User: The target is the bifunctional protein PaaZ from Planctomycetia, possibly just one domain of it, and the binder is a 63-residue minibinder.

Target sequence: MAESLHYDDLELGDVWESRGRTITETDVVNFGTLTGDTDPLHMDVEFAQTTPFRQRIAHGLLGLSLAAGLASECPRVKTDAFSQISEWSFLKPIYFGDTVRVITEVVDKRDSGRRRGQVTWRRRLVNQRNETVQEGLFDTVVSMSPIALMNRRRAA

Starting design: GAEEFEKLVREHLEEMRKTEGAYKDDDFLEMNVDYMKEQKAKHPDMTLEEIADETERLVAPFV

Predicted complex (target, then binder):
């Protein structure tokens, strides 16, 4: 099992691509039941045929939830806090049977106190046709490594 | 005609993109253009405004 990355291991422009995850009818029904969002666009095959989508689609927030989950292992990071999602866009529908993956890029780093830094990640949820279906920014607080902390204290 | 209606639909969706941030993705915009053209063909007496209102309601849960 690969060790988790610390703040000092991250560089602007670093990119990771997660494994794929196929979205099933069961996923969507369970998400709808769990969250209470049982809109017929997600739940009613006959209704969905009458919409521009022509079929049922996954909840947008299920897509966002999967992006967070897929990204948690890619890369593994010593995350102290998950502070914000911003500028999240829902661009294309996710259909049942689609396979999605998340592409994560480090776009900003800011030192935050003595033991941690803030990292802004750009995430794009992409489907099996390499189309971006959702995208936006995640902000996290990431721990510094013990060695980096020791070096920073000596240099201060 | 149908070409004139399509032009009006595109102008409407482009305006929503600019003012409301809707239809950001070009393929999604085209999907909605196709749908509105079909609705006009099925219901010739419906106005652009009526078709657009119905379509917007149907796609609202997408978010």
């Amino acid at each position: 099992m690969a060790e988790s990355l610390h703040y000092d291991d991250l560089e602007l422009g670093d990119v990771w691509e997660s494994r794929g995850r196929t979205i099933t009818e069961t996923d969507v029904v369970n998400f709808g039941t769990l969250t209470g969002d049982t809109d017929p666009l997600h739940m009613d095959v006959e209704f969905a045929q009458t919409t521009p989508f022509r079929q049922r689609i996954a909840h947008g927030l299920l897509g966002l939830s999967l992006a967070a989950g897929l990204a948690s292992e890619c890369p593994r990071v010593k995350t102290d806090a998950f502070s914000q999602i911003s500028e999240w866009s829902f661009l294309k529908p996710i259909y049942f049977g689609d396979t999605v993956r998340v592409i994560t890029e480090v776009v900003d780093k800011r030192d935050s106190g003595r033991r941690r830094g803030q990292v802004t990640w750009r995430r794009r949820l992409v489907n099996q046709r390499n189309e971006t279906v959702q995208e936006g920014l995640f902000d996290t607080v990431v721990s510094m490594s013990p060695i980096a902390l020791m070096n920073r204290r000596r240099a201060a | 005609g149908a070409e004139e209606f399509e032009k009006l639909v595109r102008e409407h969706l482009e305006e929503m993109r600019k003012t409301e941030g809707a239809y950001k993705d070009d393929d999604f915009l085209e999907m909605n253009v196709d749908y509105m053209k079909e609705q006009k063909a099925k219901h010739p007496d419906m106005t652009l405004e009526e078709i657009a209102d119905e379509t917007e309601r149907l796609v609202a849960p997408f978010v």

How does the design sit on the target?

Advisor: All structures and binding effects here come from computer prediction, not from laboratory measurement. Binder helices 2 and 3 flank the target loop bearing Pro52 and Phe53, and binder Phe62 reaches from target Phe53 across to Phe90, Leu91, Lys92 and Pro93. Around this largely nonpolar patch, binder Asp25 and Asp27 form salt bridges with target Lys92, and binder Glu38 forms one with target Arg54.

User: The first step edits the binder with Asp25Glu + Met31Lys + Val59Leu. Asp25 touches target Leu91 and Lys92, Met31 lies against target Pro52, Phe53 and Pro93, and Val59 meets target Pro52 and Phe53. Does the variant hold on as well as before?

Advisor: No, it is predicted to hold on far less well, and no reliable pose emerges. Putting a charged lysine against nonpolar rings is a plausible cause, though the edits cannot be separated. The starting design remains the parent sequence.

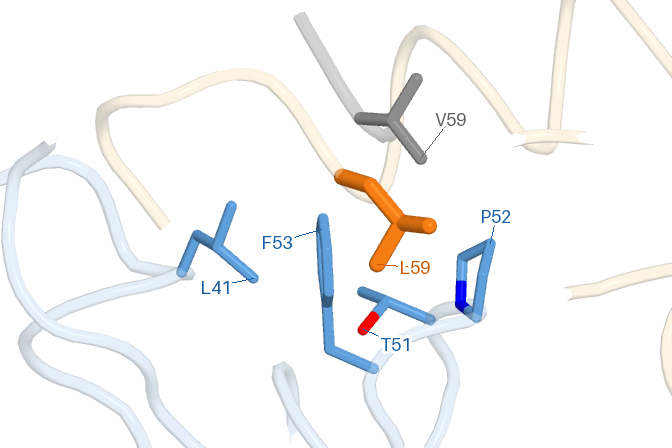
Val59Leu laid onto the earlier pose near target Leu41, Thr51, Pro52 and Phe53, with the old side chain gray, the new one orange and target residues blue. Dashes in these pictures mark polar contacts in a single prediction; some don't hold up in repeat predictions, and the text doesn't count them.

User: Next is Asp27Glu + Tyr35Pro + Glu38Ala. Asp27 and Glu38 make their salt bridges, while Tyr35, in helix 2, hydrogen-bonds to the backbone of target Thr50 and rests on Thr50, Thr51 and Pro52. Would this swap improve the binder?

Advisor: No, it is a large predicted setback, with no dependable placement on the target. Proline may disrupt helix 2, and alanine cannot pair with target Arg54.

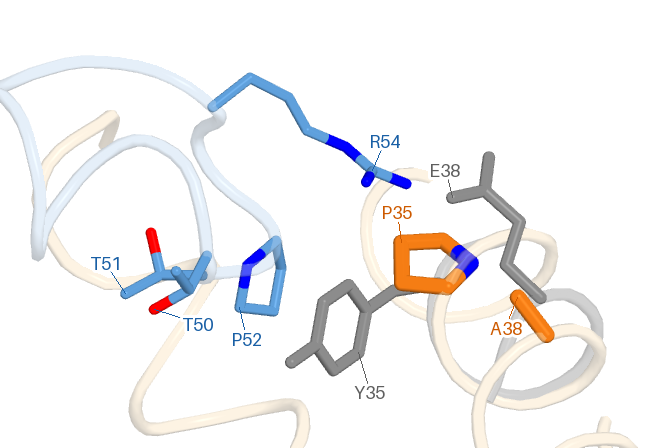
Tyr35Pro and Glu38Ala laid onto the earlier pose beside target Thr50, Thr51, Pro52 and Arg54.

User: In helix 2, Phe28 and Met31 both touch target Phe53. Does Phe28Lys + Met31Phe leave affinity intact?

Advisor: No, predicted affinity drops sharply, and the binding pose is uncertain. Lysine may suit that aromatic neighbor poorly, or a rigid ring may not fit where methionine bends.

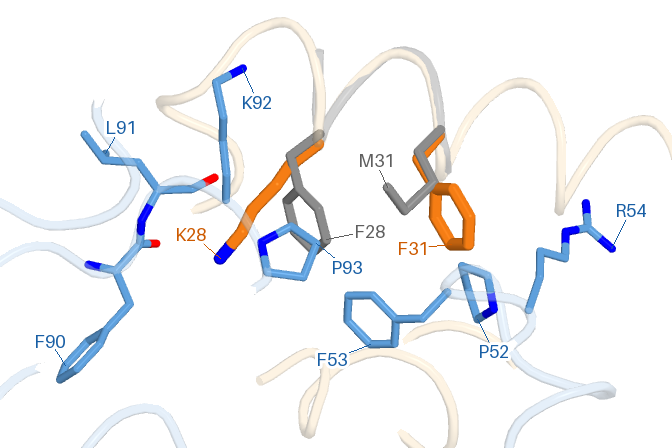
Met31Phe and Phe28Lys laid onto the earlier pose near target Pro52, Phe53 and Pro93.

User: Asn32, also in helix 2, rests against target Pro52. Does the Asn32Gln variant hold on as well?

Advisor: No, its modelled hold is far weaker. Gln32 finds no lasting contact, and binder Lys24 and Asp25 lose their hold on target Leu91, with Lys24 also leaving Ser89. The amide is the same but reaches farther, which suggests that length matters here.

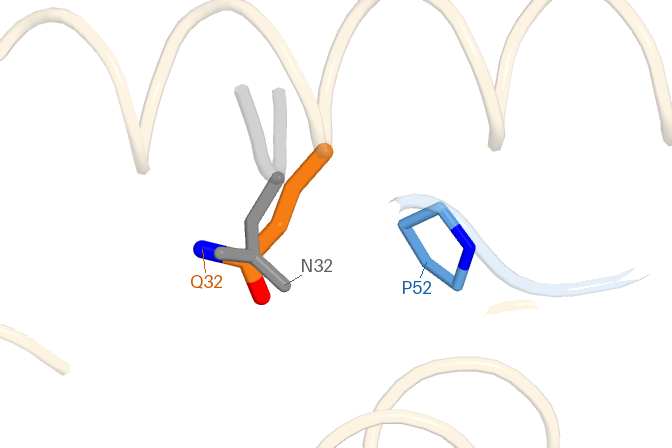
Asn32Gln beside target Pro52.

User: Phe62, in helix 3, covers target Phe53 and the stretch from Phe90 to Pro93. Would Phe62Met be an improvement?

Advisor: Yes, a predicted improvement, and it becomes the parent sequence. Met62 keeps target Phe53, Phe90 and Pro93, and trades Leu91 and Lys92 for Ile57. Backbone hydrogen bonds appear from Met62 to target Gly60 and from binder Val63 to target Leu61. The flexible side chain probably lets the binder's tail settle close enough to form them.

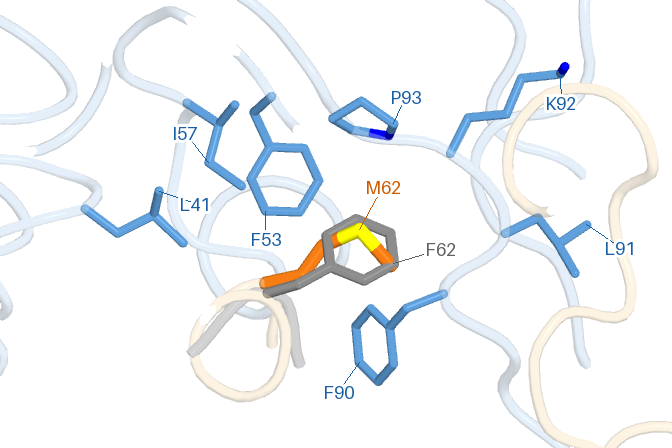
Phe62Met among target Phe53, Ile57, Phe90 and Pro93.

User: Now Met31Tyr + Glu38His + Met62Ile. Both methionines touch target Phe53 and Pro93, and Glu38 pairs with target Arg54. Is affinity intact?

Advisor: No, computed affinity falls steeply, and the binder has no trustworthy pose. Histidine lacks the negative charge that suits arginine, tyrosine adds bulk, and isoleucine branches near the backbone. Any of these could contribute.

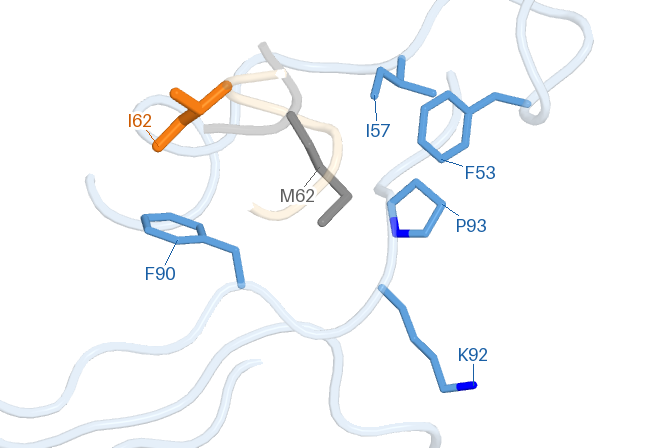
Met62Ile near target Phe53, Ile57, Phe90 and Pro93.

User: What about Glu20Lys + Pro61Lys? Glu20, in helix 1, has no stable target contact. Pro61, in helix 3, touches target Asp39 and Leu41, and its backbone hydrogen-bonds to His42. Does this variant hold on as well?

Advisor: Yes, and it is predicted to hold even better, so both edits enter the parent sequence. Lys61 keeps the packing and adds a salt bridge with target Asp39, though the His42 bond goes. Binder Phe28 gains target Pro93, while binder Val59 loosens and Lys24 loses its bond to target Ser89. The new charge pair is the likeliest reason, but Lys20, still without a contact, may help indirectly.

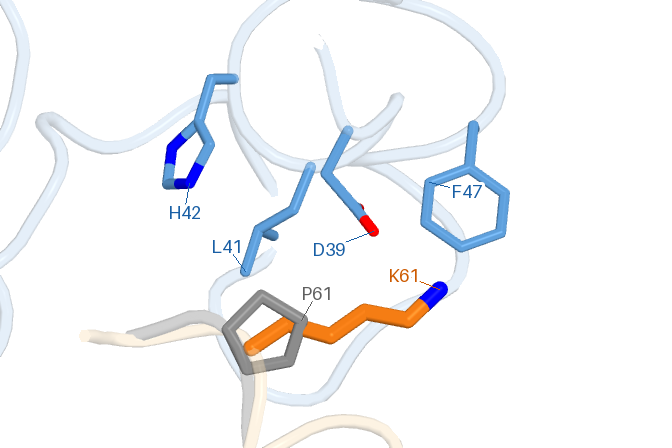
Pro61Lys beside target Asp39, Leu41, His42 and Phe47.

User: Glu38 pairs with target Arg54 from helix 2. Would swapping in Glu38Asp improve things?

Advisor: No, it is predicted to be a lateral change, and the parent sequence stays. Asp38 keeps the salt bridge, and the backbone of binder Lys61 bonds to target His42. Arginine's long, mobile side chain can probably meet either acid.

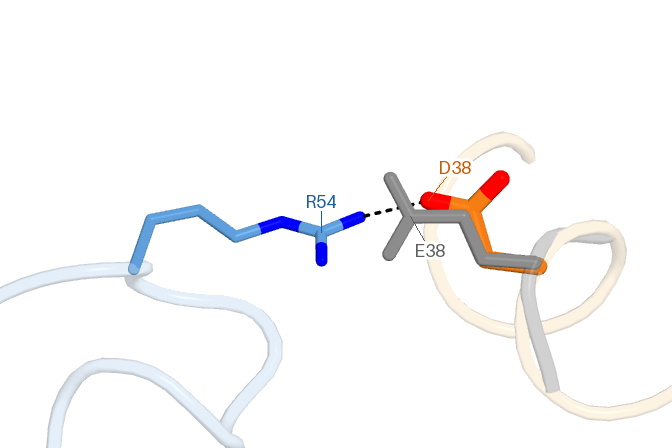
Glu38Asp beside target Arg54.

User: Leu58, in helix 3, sits against target Phe47, Thr51 and Pro52. Does Leu58Ile leave affinity intact?

Advisor: Yes, predicted affinity is about the same, and the edit is not carried forward. Ile58 keeps target Thr51 and Pro52 but loses Phe47, while contacts with target Ser89, His42 and Lys92 appear elsewhere. This spot seems to accept either nonpolar shape.

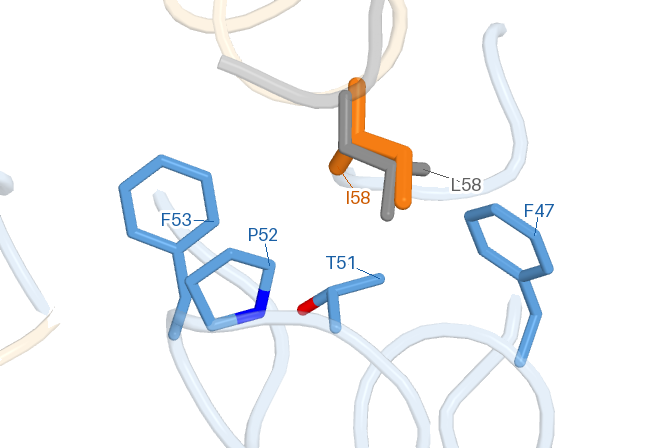
Leu58Ile near target Phe47, Thr51, Pro52 and Phe53.

User: Met31 lies by the target's nonpolar patch, and Lys61 touches target Leu41 and pairs with Asp39. Does the Met31His + Lys61Ala variant hold on as well?

Advisor: No, the predicted hold is much weaker, with no convincing pose. Alanine cannot make the salt bridge, and histidine brings polarity to a greasy surface, so either may be responsible.

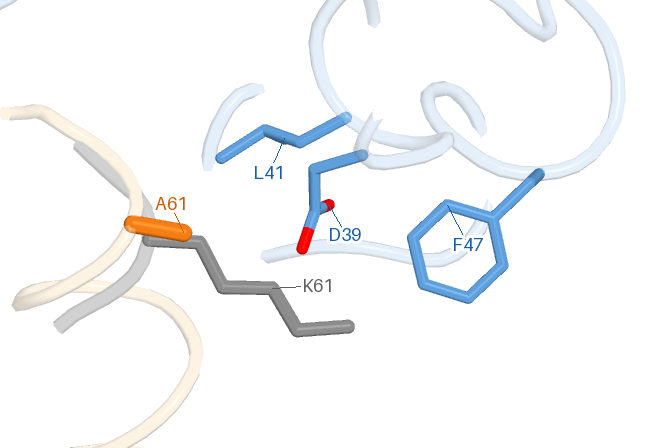
Lys61Ala near target Asp39, Leu41 and Phe47.

User: Val59 now only grazes target Pro52 and Phe53, and Lys61 has its bridge to target Asp39. Would Val59Tyr + Lys61Asn be an improvement?

Advisor: No, the prediction is a major setback. Tyr59 does lie against target Pro52 and Phe53, and Asn61 hydrogen-bonds to Asp39, but the salt bridge is gone. Binder Phe28 and Met31 lose target Pro93, and binder Met62 loses target Phe90. The bulky tyrosine may displace its neighbors, and a neutral amide may be a weaker partner for the acid.

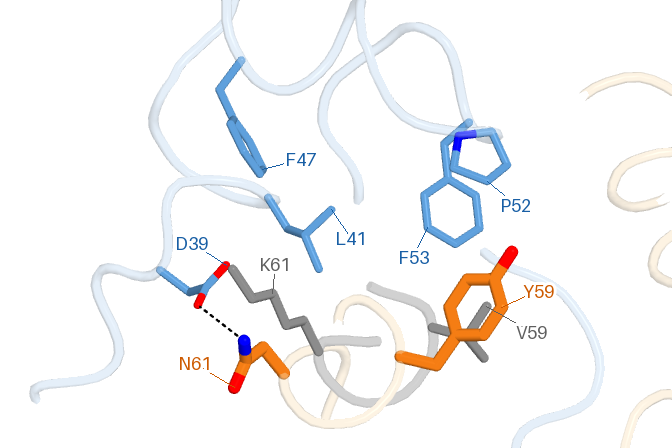
Lys61Asn and Val59Tyr near target Asp39, Leu41, Pro52 and Phe53.

User: The binder's terminal Val63 touches target Leu61 and Phe90, and makes backbone hydrogen bonds with target Gly60 and Leu61. Does Val63Phe leave affinity intact?

Advisor: No, predicted affinity drops. Phe63 touches only target Phe90, and its backbone bonds are lost. The ring is probably too large to let the tail lie close.

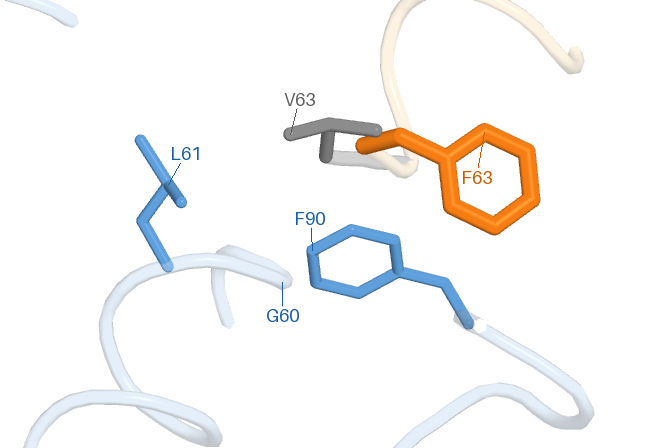
Val63Phe beside target Gly60, Leu61 and Phe90.

User: Consider Tyr35Phe + Met62Phe. Tyr35 bonds to the backbone of target Thr50 and touches Thr51 and Pro52, while Met62 nestles by target Ile57 and bonds to Gly60. Does the variant hold on as well?

Advisor: No, it is predicted to hold on less well. Phe35 still packs but has no hydroxyl for the hydrogen bond. Phe62 returns to its original contacts, giving up target Ile57 and Gly60. Since methionine already does better than phenylalanine there, the reversal may explain the decline, leaving the hydroxyl's value unsettled.

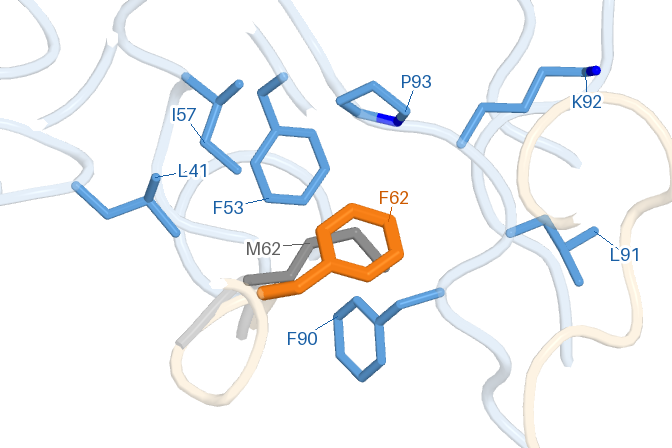
Met62Phe among target Phe53, Ile57, Phe90, Leu91, Lys92 and Pro93.

User: Asp25, in a binder loop, touches target Leu91 and pairs with Lys92, while Asp34, in helix 2, only brushes target Arg54. Would Asp25Glu + Asp34Thr improve the binder?

Advisor: No, it is a large computed setback. Glu25 still touches target Lys92 but loses the salt bridge and Leu91, and binder Met31 loses target Pro93. Thr34 remains marginal. The longer acid may misplace its charge, although threonine could also unsettle the helix.

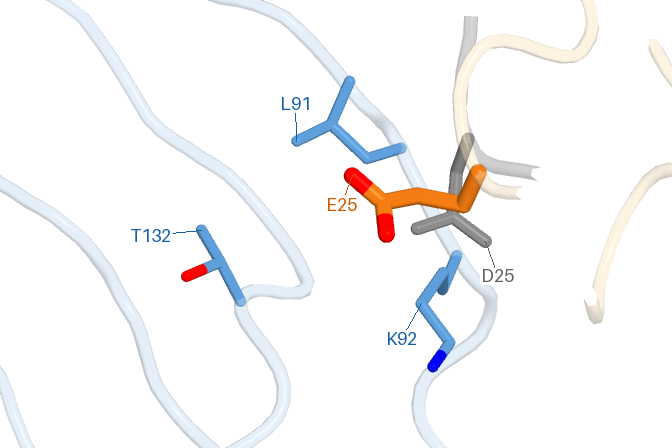
Asp25Glu near target Leu91, Lys92 and Thr132.

User: Does Asp25Trp alone, replacing that same partner of target Leu91 and Lys92, leave affinity intact?

Advisor: No, modelled affinity falls a long way. Trp25 makes no persistent target contact, and binder Met31 again loses target Pro93. Together with the glutamate result, this suggests the loop needs both aspartate's charge and its short reach.

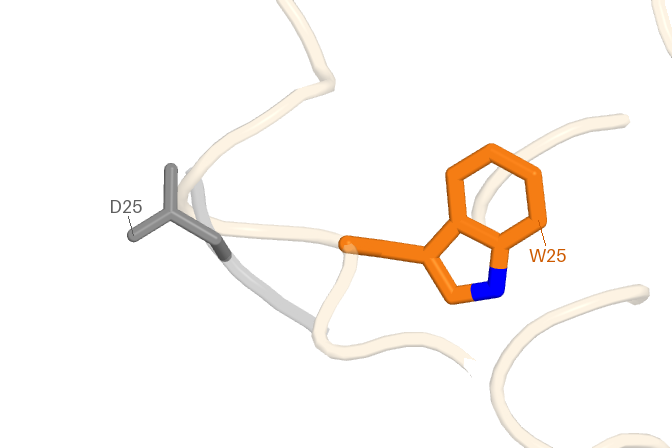
Asp25Trp with the old binder laid onto the new pose, where no target residue is close enough to be drawn.

User: Next is Val9Ala + Glu56Asp + Val63Pro. Val9 in helix 1 and Glu56 in helix 3 have no regular target contact, while Val63 touches target Leu61 and Phe90 and bonds to the Gly60 and Leu61 backbone. Does this variant hold on as well?

Advisor: Yes, and its predicted hold is better still, so all three edits join the parent sequence. Pro63 keeps the backbone bonds and target Phe90, though it no longer packs against Leu61. Binder Lys24 regains its bond to target Ser89, binder Met31 loses target Phe53 and Pro93, and Ala9 and Asp56 make no steady contact. Proline may stiffen the tail in a useful shape, but the contacts do not clearly explain the gain.

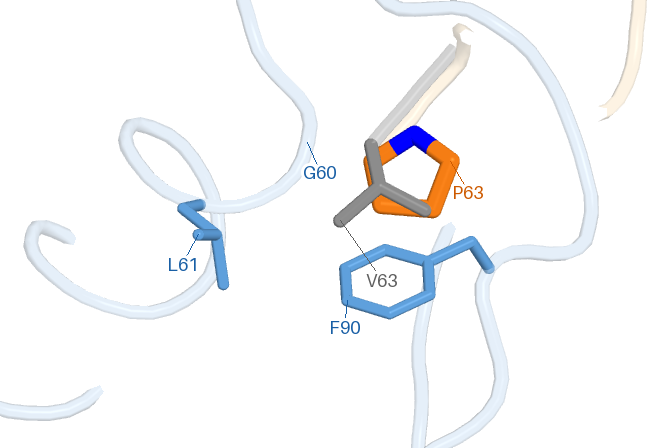
Val63Pro beside target Gly60, Leu61 and Phe90.

User: Tyr35 bonds to target Thr50 and touches Thr51 and Pro52, and Met62 contacts target Phe53, Ile57, Phe90 and Pro93. Would Tyr35Asn + Met62Leu be an improvement?

Advisor: No, it is a severe predicted setback. Asn35 retains only target Pro52. Leu62 keeps the bond to target Gly60 and most of the packing, but trades Ile57 for Lys92. Asparagine is probably too short to replace tyrosine, and leucine may not reach as far as methionine.

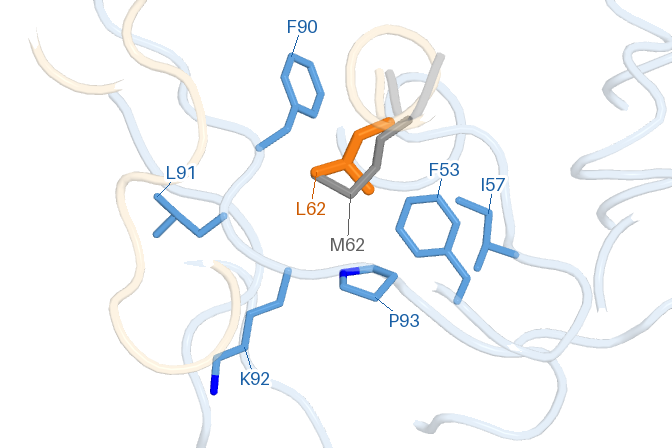
Met62Leu among target Phe53, Ile57, Phe90 and Pro93.

User: Which design comes out best overall?

Advisor: The one carrying Val9Ala + Glu20Lys + Glu56Asp + Pro61Lys + Phe62Met + Val63Pro. It is predicted to bind far better than the starting design, with a confidently modelled interface.

Final design: GAEEFEKLAREHLEEMRKTKGAYKDDDFLEMNVDYMKEQKAKHPDMTLEEIADETDRLVAKMP

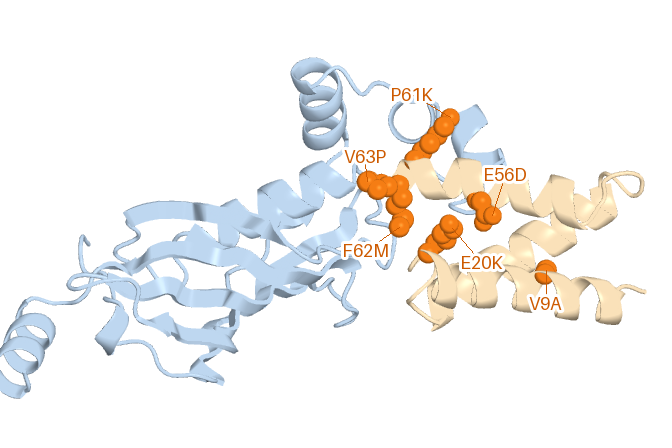
The whole final complex, with the target pale blue, the binder pale orange and side chains that differ from the start as orange spheres.

User: What does this target want from a binder?

Advisor: The predictions favor a close-fitting tail: flexible, nonpolar Met62 among target Phe53, Ile57, Phe90 and Pro93, then a compact residue such as Pro63 that permits backbone bonds to target Gly60 and Leu61. They also favor complementary charges, with binder Lys61 facing target Asp39, binder Asp25 and Asp27 facing target Lys92, and either acid at binder position 38 facing target Arg54.

Along the target loop from Thr50 to Phe53, the favored binder residues are aromatic Phe28 and Tyr35, short Asn32, and leucine or isoleucine at 58. The clearest things to avoid are glutamine at 32, tryptophan at 25 and phenylalanine at 62 or 63. Replacing Met31 or Tyr35, or removing the charge at 38 or 61, also looks risky, though that evidence comes only from combined edits.